User: The target is Cys-tRNA(Pro)/Cys-tRNA(Cys) deacylase from Chloroflexota.

Target sequence: MTINNVTRFLDSKKVKYQAFELPAEKLGAIESARLLGVSPKQVFKTIVVLRNKPGKPILAVVPGGSEVDLKALASAVGEKKLQLSTQAEAEKLTGLLAGGISPLALLNKGFQVWLDQSARNFDEIHISGGQRGLNIRLPVDALITLTNARMAVISHPENNQ

Starting nanobody, numbered sequentially along the chain: QLQLQESGPGLVKPSETLSLTCTVSGGSVSSRFFIWGWIRQPPGKGLEWIGHIYSDGRTDYNPSLENRVTISVDTSKNQFSLKLSSVTAADTAVYYCARGPRSVGPGGEFPVAYRGQGTLVTVSS

Folding the sequences together gives this model.
Amino acid sequence: MTINNVTRFLDSKKVKYQAFELPAEKLGAIESARLLGVSPKQVFKTIVVLRNKPGKPILAVVPGGSEVDLKALASAVGEKKLQLSTQAEAEKLTGLLAGGISPLALLNKGFQVWLDQSARNFDEIHISGGQRGLNIRLPVDALITLTNARMAVISHPENNQ
Amino acid sequence: QLQLQESGPGLVKPSETLSLTCTVSGGSVSSRFFIWGWIRQPPGKGLEWIGHIYSDGRTDYNPSLENRVTISVDTSKNQFSLKLSSVTAADTAVYYCARGPRSVGPGGEFPVAYRGQGTLVTVSS
């Protein structure tokens, strides 16, 4: 069944995935996990990270309850310094609304994808389906293959916990 | 916070109808973002999906049980229920009511997000 271009793409690649409807609003990974009934560690958010020089942004895919470790990511990428985008910057660069940003919706935009190593703790993880209200559960190996993701330890626990 | 509580008789005679009610608190059975369902675990066996109901009243049932199963919702009491007719000893199990996220697209098993504590129903003369 085709819901959007992401699900059309996944169907065309014969990926075994599940799609879920959530409220079509800006949900965080923790709230999405609560609605889905899974650990926040299994729900991954996509953060647009800017380079300190000209170049395409990086998509950092990290679990709920964690933040991007900018130092670790910079080291993994081979950059001296990286910067988080604002919500407005992320939306402008991706053409997607916050809460709906997905590496699967950005495959032809030239963004380098980095997936936090913790994803390997699961056979499948949840990510946005590329629009608010659509959540996708799919195999980690499929996500890596489709996005050409590289993996590293690139997250740390949120400081408000 | 969401709570699900099964209620109903723990002993049912063969050929009769097993009837259970799930009382929901901390959530609404009329929400379109959730499905409400019944699963069971026979002694020494794995969990078996019985069926679930959507907010608009549509139901999906396990094909092996569909001729004997009715799931309904009572929005005024914030409850949903299971009726399983013509029971035999094979229907002895722990029965759980559950809530899952609304799955869209290709079907899958009922994605149990939350469930009640369960109630044993024994089918015996």

All structures and binding outcomes here are predictions from modeled complexes, not measurements.

Is R102Q/A113R predicted to be harmful or helpful?

Model: Very harmful, apparently. In the binder's CDR3, R102 forms a salt bridge and a backbone-to-backbone hydrogen bond with target E21, while A113 grazes target L36 and G37. The variant cannot be placed reliably on the target, so neither mutation can be singled out. The parent sequence stays.

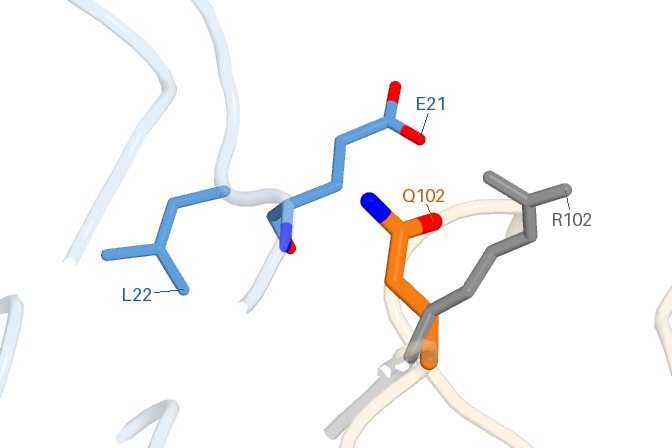
R102Q laid onto the parent's pose near target E21 and L22, with the old side chain gray, the new one orange and target residues blue. Throughout, dashed lines are the polar contacts of just the one model drawn; the description keeps to bonds found in a majority of the models.

User: Does P111Q push the predicted affinity up or down?

Model: Up. Like the proline, Q111 rests against target F20, but it adds hydrogen bonds to target R137 and the L36 backbone. An amide can both donate and accept hydrogen bonds, which probably suits this spot and outweighs the loss of binder Y114's bond to the target R34 backbone. P111Q joins the parent sequence.

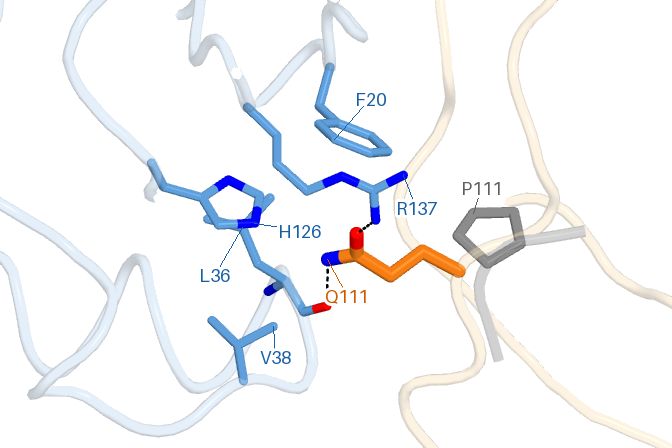
P111Q among target F20, L36, V38, H126 and R137.

User: With P101V/S103M, would you expect a stronger or weaker binder?

Model: Much weaker. V101 keeps the proline's contacts with target F20 and L36, and M103 reaches target Q18 as well as the serine's partner, F20. Binder Y114 regains its bond to target R34, but Q111 loses its bond to target R137. That may reflect an unfavorable shift in the loop, from either mutation. Neither is kept.

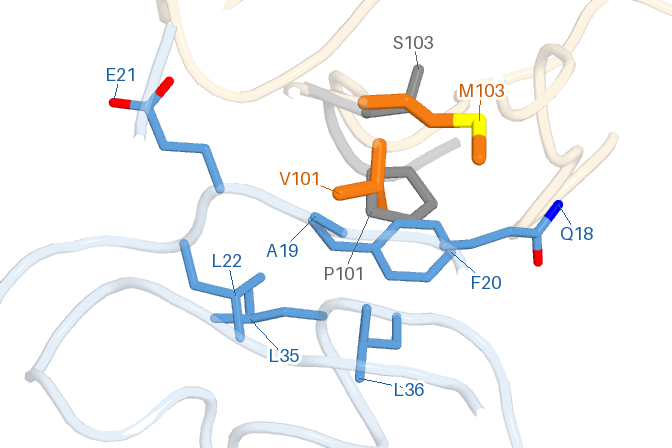
P101V/S103M beside target Q18, F20 and L36.

User: Does R102H/S103P strengthen binding in the model?

Model: No, predicted binding stays about the same. H102 keeps the backbone hydrogen bond with target E21 but gives up the salt bridge. P103 only brushes target A19 and F20, where serine packed against F20. The salt bridge may be dispensable, unless the proline compensates for it. The parent sequence is unchanged.

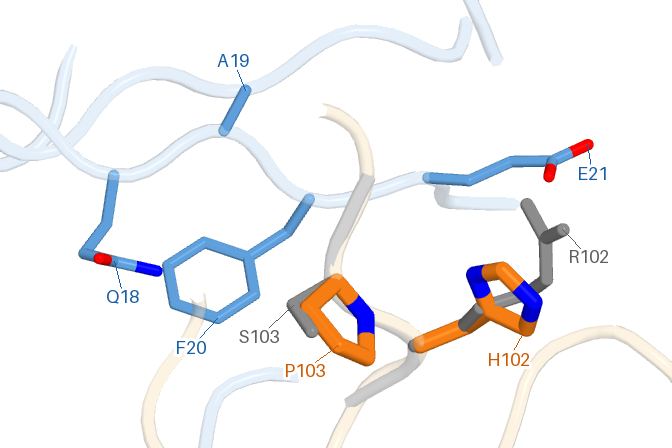
R102H/S103P along target Q18, A19, F20 and E21.

User: Any predicted binding penalty from F34I/Q111Y?

Model: Yes, a penalty. In CDR1, F34 packs against target L35, which the smaller isoleucine hardly reaches. Y111 lies against target F20, V38 and R137 and still bonds to R137, but loses glutamine's bond to the L36 backbone. Either loss could matter, and new contacts from binder R99, R102 and A113 evidently do not compensate. Both mutations are dropped.

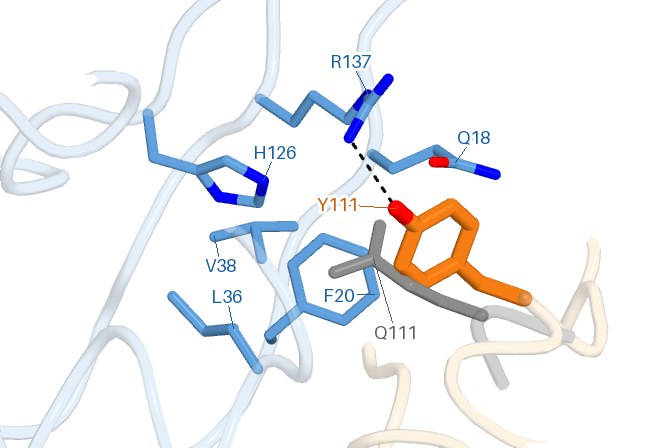
Q111Y among target F20, L36, V38 and R137.

User: Tag the prediction for A113V with one of: better, worse, tie.

Model: Worse, by a wide margin. A113 skims target L35, L36 and G37, whereas valine presses against G37. That contact alone does not explain the drop, though a branched side chain may be too bulky so near the target backbone. Alanine stays.

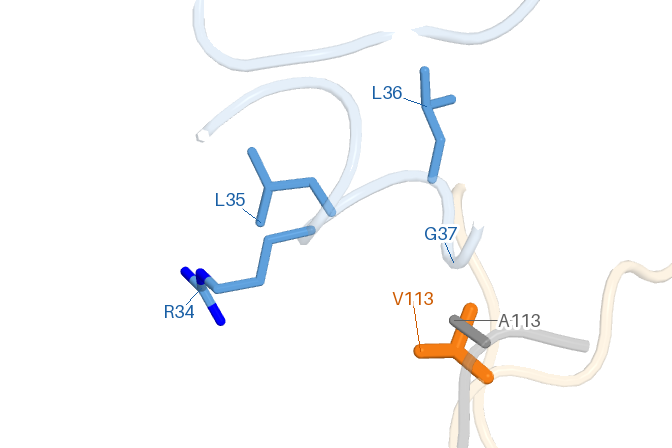
A113V next to target R34, L35, L36 and G37.

User: Is E109P/F110M expected to harm or help?

Model: It helps, apparently. E109 has a salt bridge with target R137 and a backbone hydrogen bond to target Q18, and P109 loses both. Position 110 has no lasting target contact with either side chain. However, binder Q111 gains a hydrogen bond to target H126, and R102 now packs against target E21. The pair may favor a better-fitting loop shape, and both enter the parent sequence.

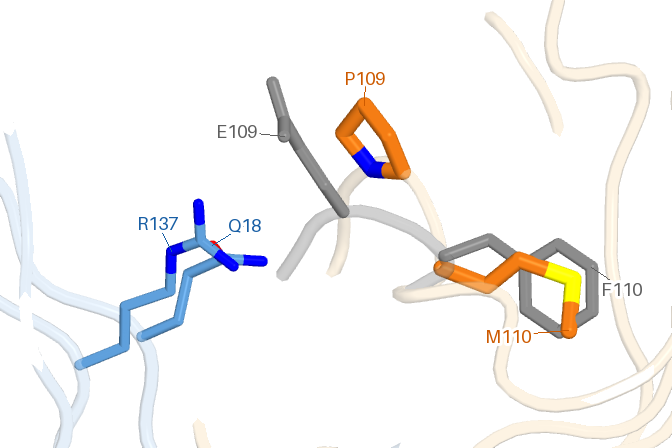
E109P/F110M with target Q18 and R137.

User: I'd welcome your opinion on whether D60N/S103L moves the modeled affinity up or down.

Model: Up. In this parent, S103 only grazes target A19 and F20, while leucine packs against Q18 and F20. Binder P109 also gains a backbone hydrogen bond to Q18. Position 60, in CDR2, makes no consistent contact before or after. Hydrophobic packing on the target strand is a plausible cause, though D60N may contribute. Both are carried forward.

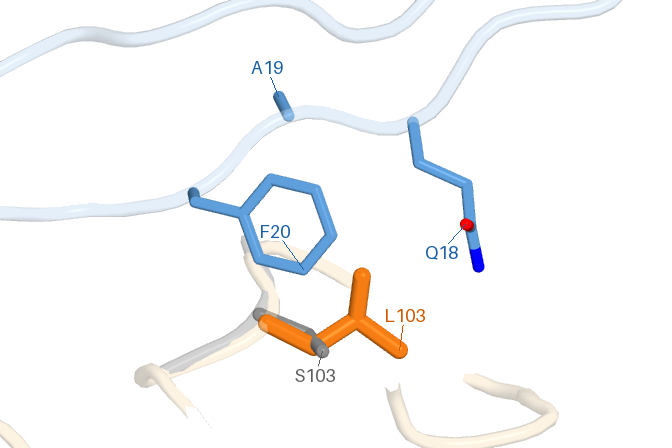
S103L beside target Q18, A19 and F20.

User: If V104L were made, would you predict a stronger or weaker binder?

Model: Neither; comparable to before. Both side chains contact target I3, A19, F20 and E21, and the backbone hydrogen bond with A19 persists. The site seems to accept the extra carbon without benefiting from it, so the parent sequence keeps valine.

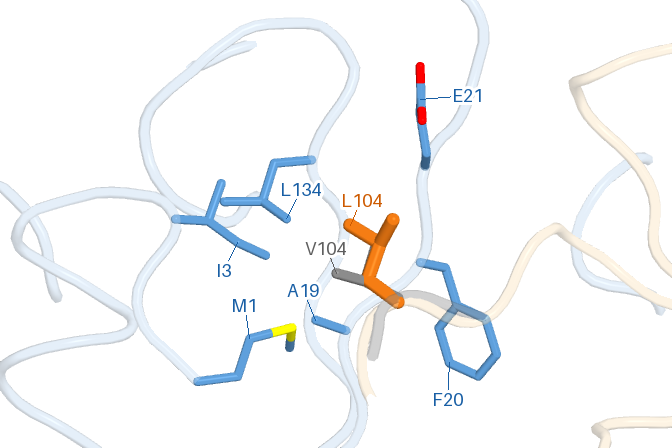
V104L among target I3, A19, F20 and E21.

User: Does P101L/R102K strengthen the computed binding?

Model: No, it is predicted to get far weaker. L101 adds target L22 and L35 to the proline's contacts. K102 keeps the salt bridge and backbone bond with target E21 but loses arginine's packing. Meanwhile, binder L103 stops packing against target Q18, P109 loses its bond to Q18, and Q111 loses its bond to target L36. Leucine may displace the loop, though its effect is not isolated. The parent sequence stands.

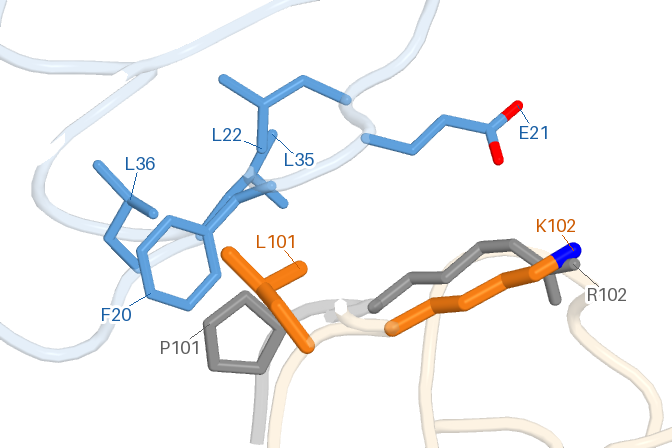
P101L/R102K with target F20, E21, L22, L35 and L36.

User: Any binding penalty expected from F33E/R102L?

Model: Yes, a heavy one. Binder F33 lies against target E21, L22 and P23, and R102 pairs with the same E21. The variant has no dependable pose and is set aside. Adding a negative charge near E21 while removing a positive one could cause repulsion, on top of losing the aromatic ring.

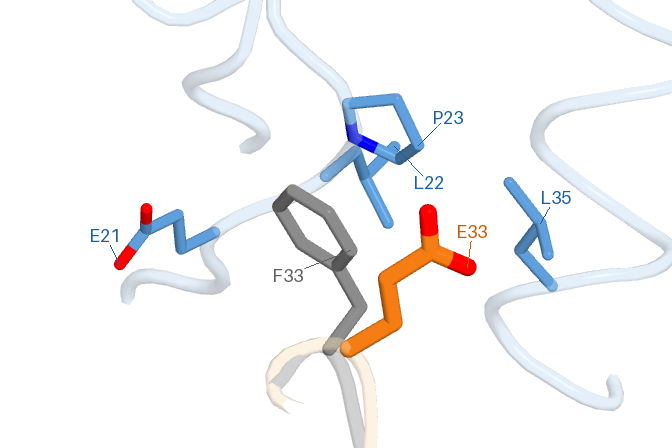
F33E laid onto the parent's pose near target E21, L22 and P23.

User: Is P101D/L103D predicted to be better, worse or a tie?

Model: Far worse. Binder P101 packs against target F20 and L36, and L103 against Q18 and F20. With two aspartates, no convincing binding arrangement emerges. Burying charges against this largely hydrophobic patch is probably too costly, and neither is kept.

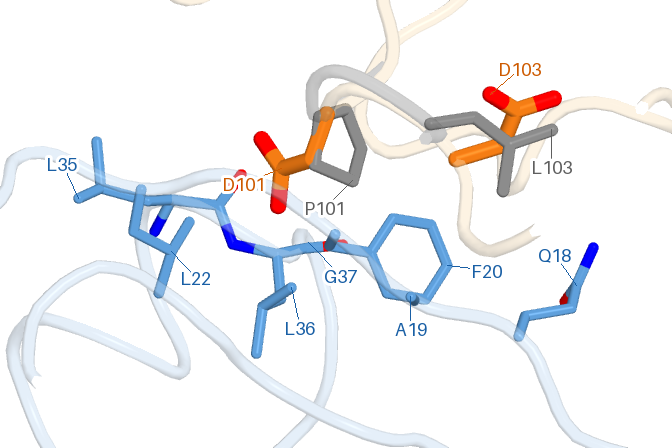
P101D/L103D laid onto the parent's pose near target Q18, F20 and L36.

User: In the model, is Q111V harmful or helpful?

Model: Very harmful, apparently. Valine still touches target F20, but its side chain cannot make glutamine's hydrogen bonds to target H126, R137 and the L36 backbone. As the only mutation, it suggests that those bonds are much of this position's value. Q111 stays.

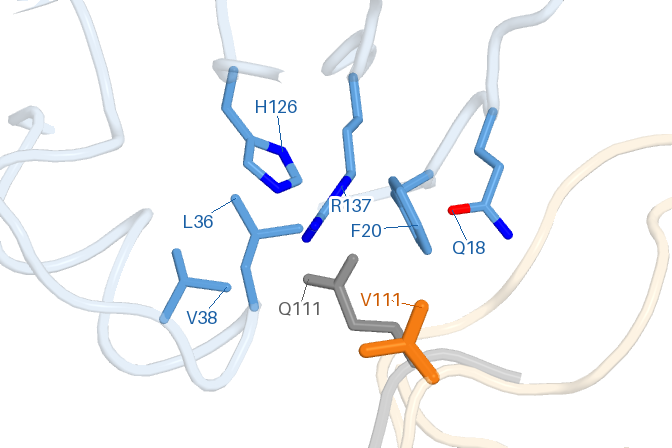
Q111V among target F20, L36, H126 and R137.

User: Would F33Y/L103W push the expected affinity up or down?

Model: Sharply down. Y33 keeps phenylalanine's contacts with target L22 and P23 but loses E21. W103 covers target Q18 and F20 as leucine does, yet binder P109 loses its bond to Q18. The added hydroxyl, the bulky indole or both may fit poorly. The parent sequence is retained.

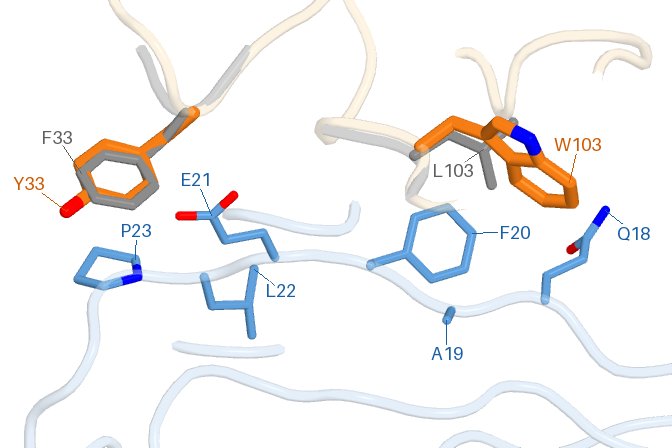
F33Y/L103W with target Q18, F20, E21, L22 and P23.

User: Would you predict a stronger or weaker binder from F33N/L103V?

Model: Much weaker. N33 makes only glancing contact with target E21 and P23, where phenylalanine covers both and L22. V103 keeps target F20 but falls short of Q18. Reduced packing at either site could be responsible, and both mutations are discarded.

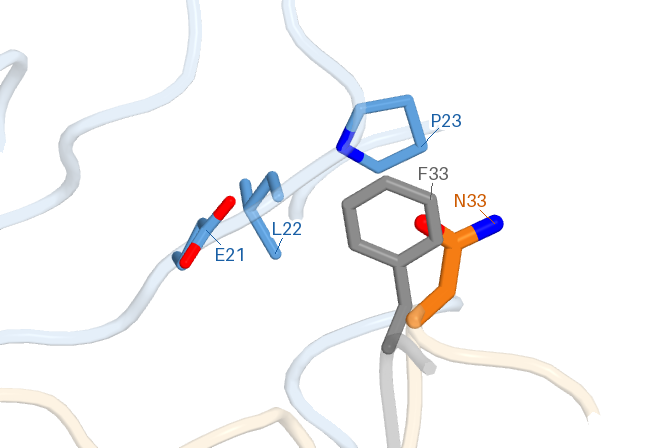
F33N beside target E21, L22 and P23.

User: Does P101R strengthen the predicted binding?

Model: No, modeled binding gets far weaker. The compact proline sits against target F20 and L36, whereas the arginine variant cannot be positioned with any certainty. A long, charged side chain probably suits this hydrophobic spot poorly, and the loop may also need proline's rigidity. P101 stays.

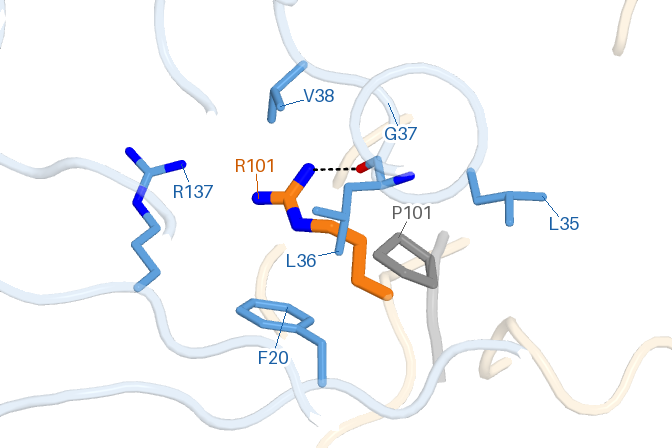
P101R laid onto the parent's pose near target F20, L36 and R137.

User: Which design is best overall?

Model: The one carrying D60N/S103L/E109P/F110M/P111Q. It is predicted to bind far better than the starting nanobody, and its interface is modeled with confidence.

Final sequence: QLQLQESGPGLVKPSETLSLTCTVSGGSVSSRFFIWGWIRQPPGKGLEWIGHIYSDGRTNYNPSLENRVTISVDTSKNQFSLKLSSVTAADTAVYYCARGPRLVGPGGPMQVAYRGQGTLVTVSS

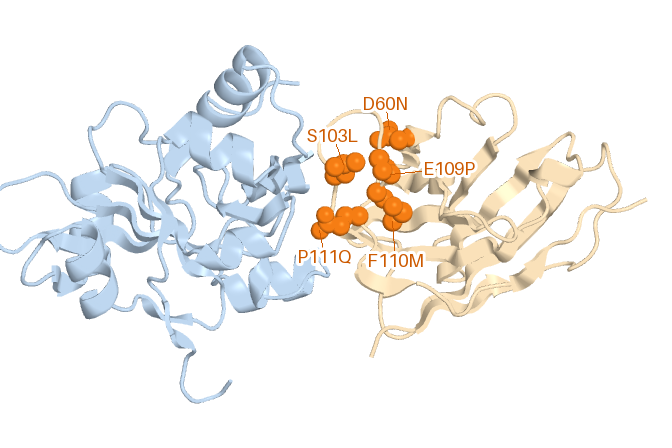
The whole final complex, with the target pale blue, the binder pale orange and side chains that differ from the start as orange spheres.

User: What does this target want from a binder?

Model: The predictions favor a CDR3 that runs along the target strand from Q18 to E21 and surrounds F20. Binder positions 102 and 104 pair backbone to backbone with target E21 and A19, and P109's backbone bonds to Q18. The preferred side chains are proline at 101, leucine at 103, valine or leucine at 104, and glutamine at 111 for its hydrogen bonds to target L36, H126 and R137. Arginine at 102 complements E21, though its salt bridge may be optional. In CDR1, F33 covers target E21 to P23, and F34 covers L35.

Single mutations argue against arginine at 101, valine at 111 and replacing the small A113 with valine. Less directly, paired mutations argue against other replacements for P101, changing either CDR1 phenylalanine, and placing acidic side chains near target F20 or E21. Extra packing is not favored when it comes at the cost of Q111's hydrogen bonds.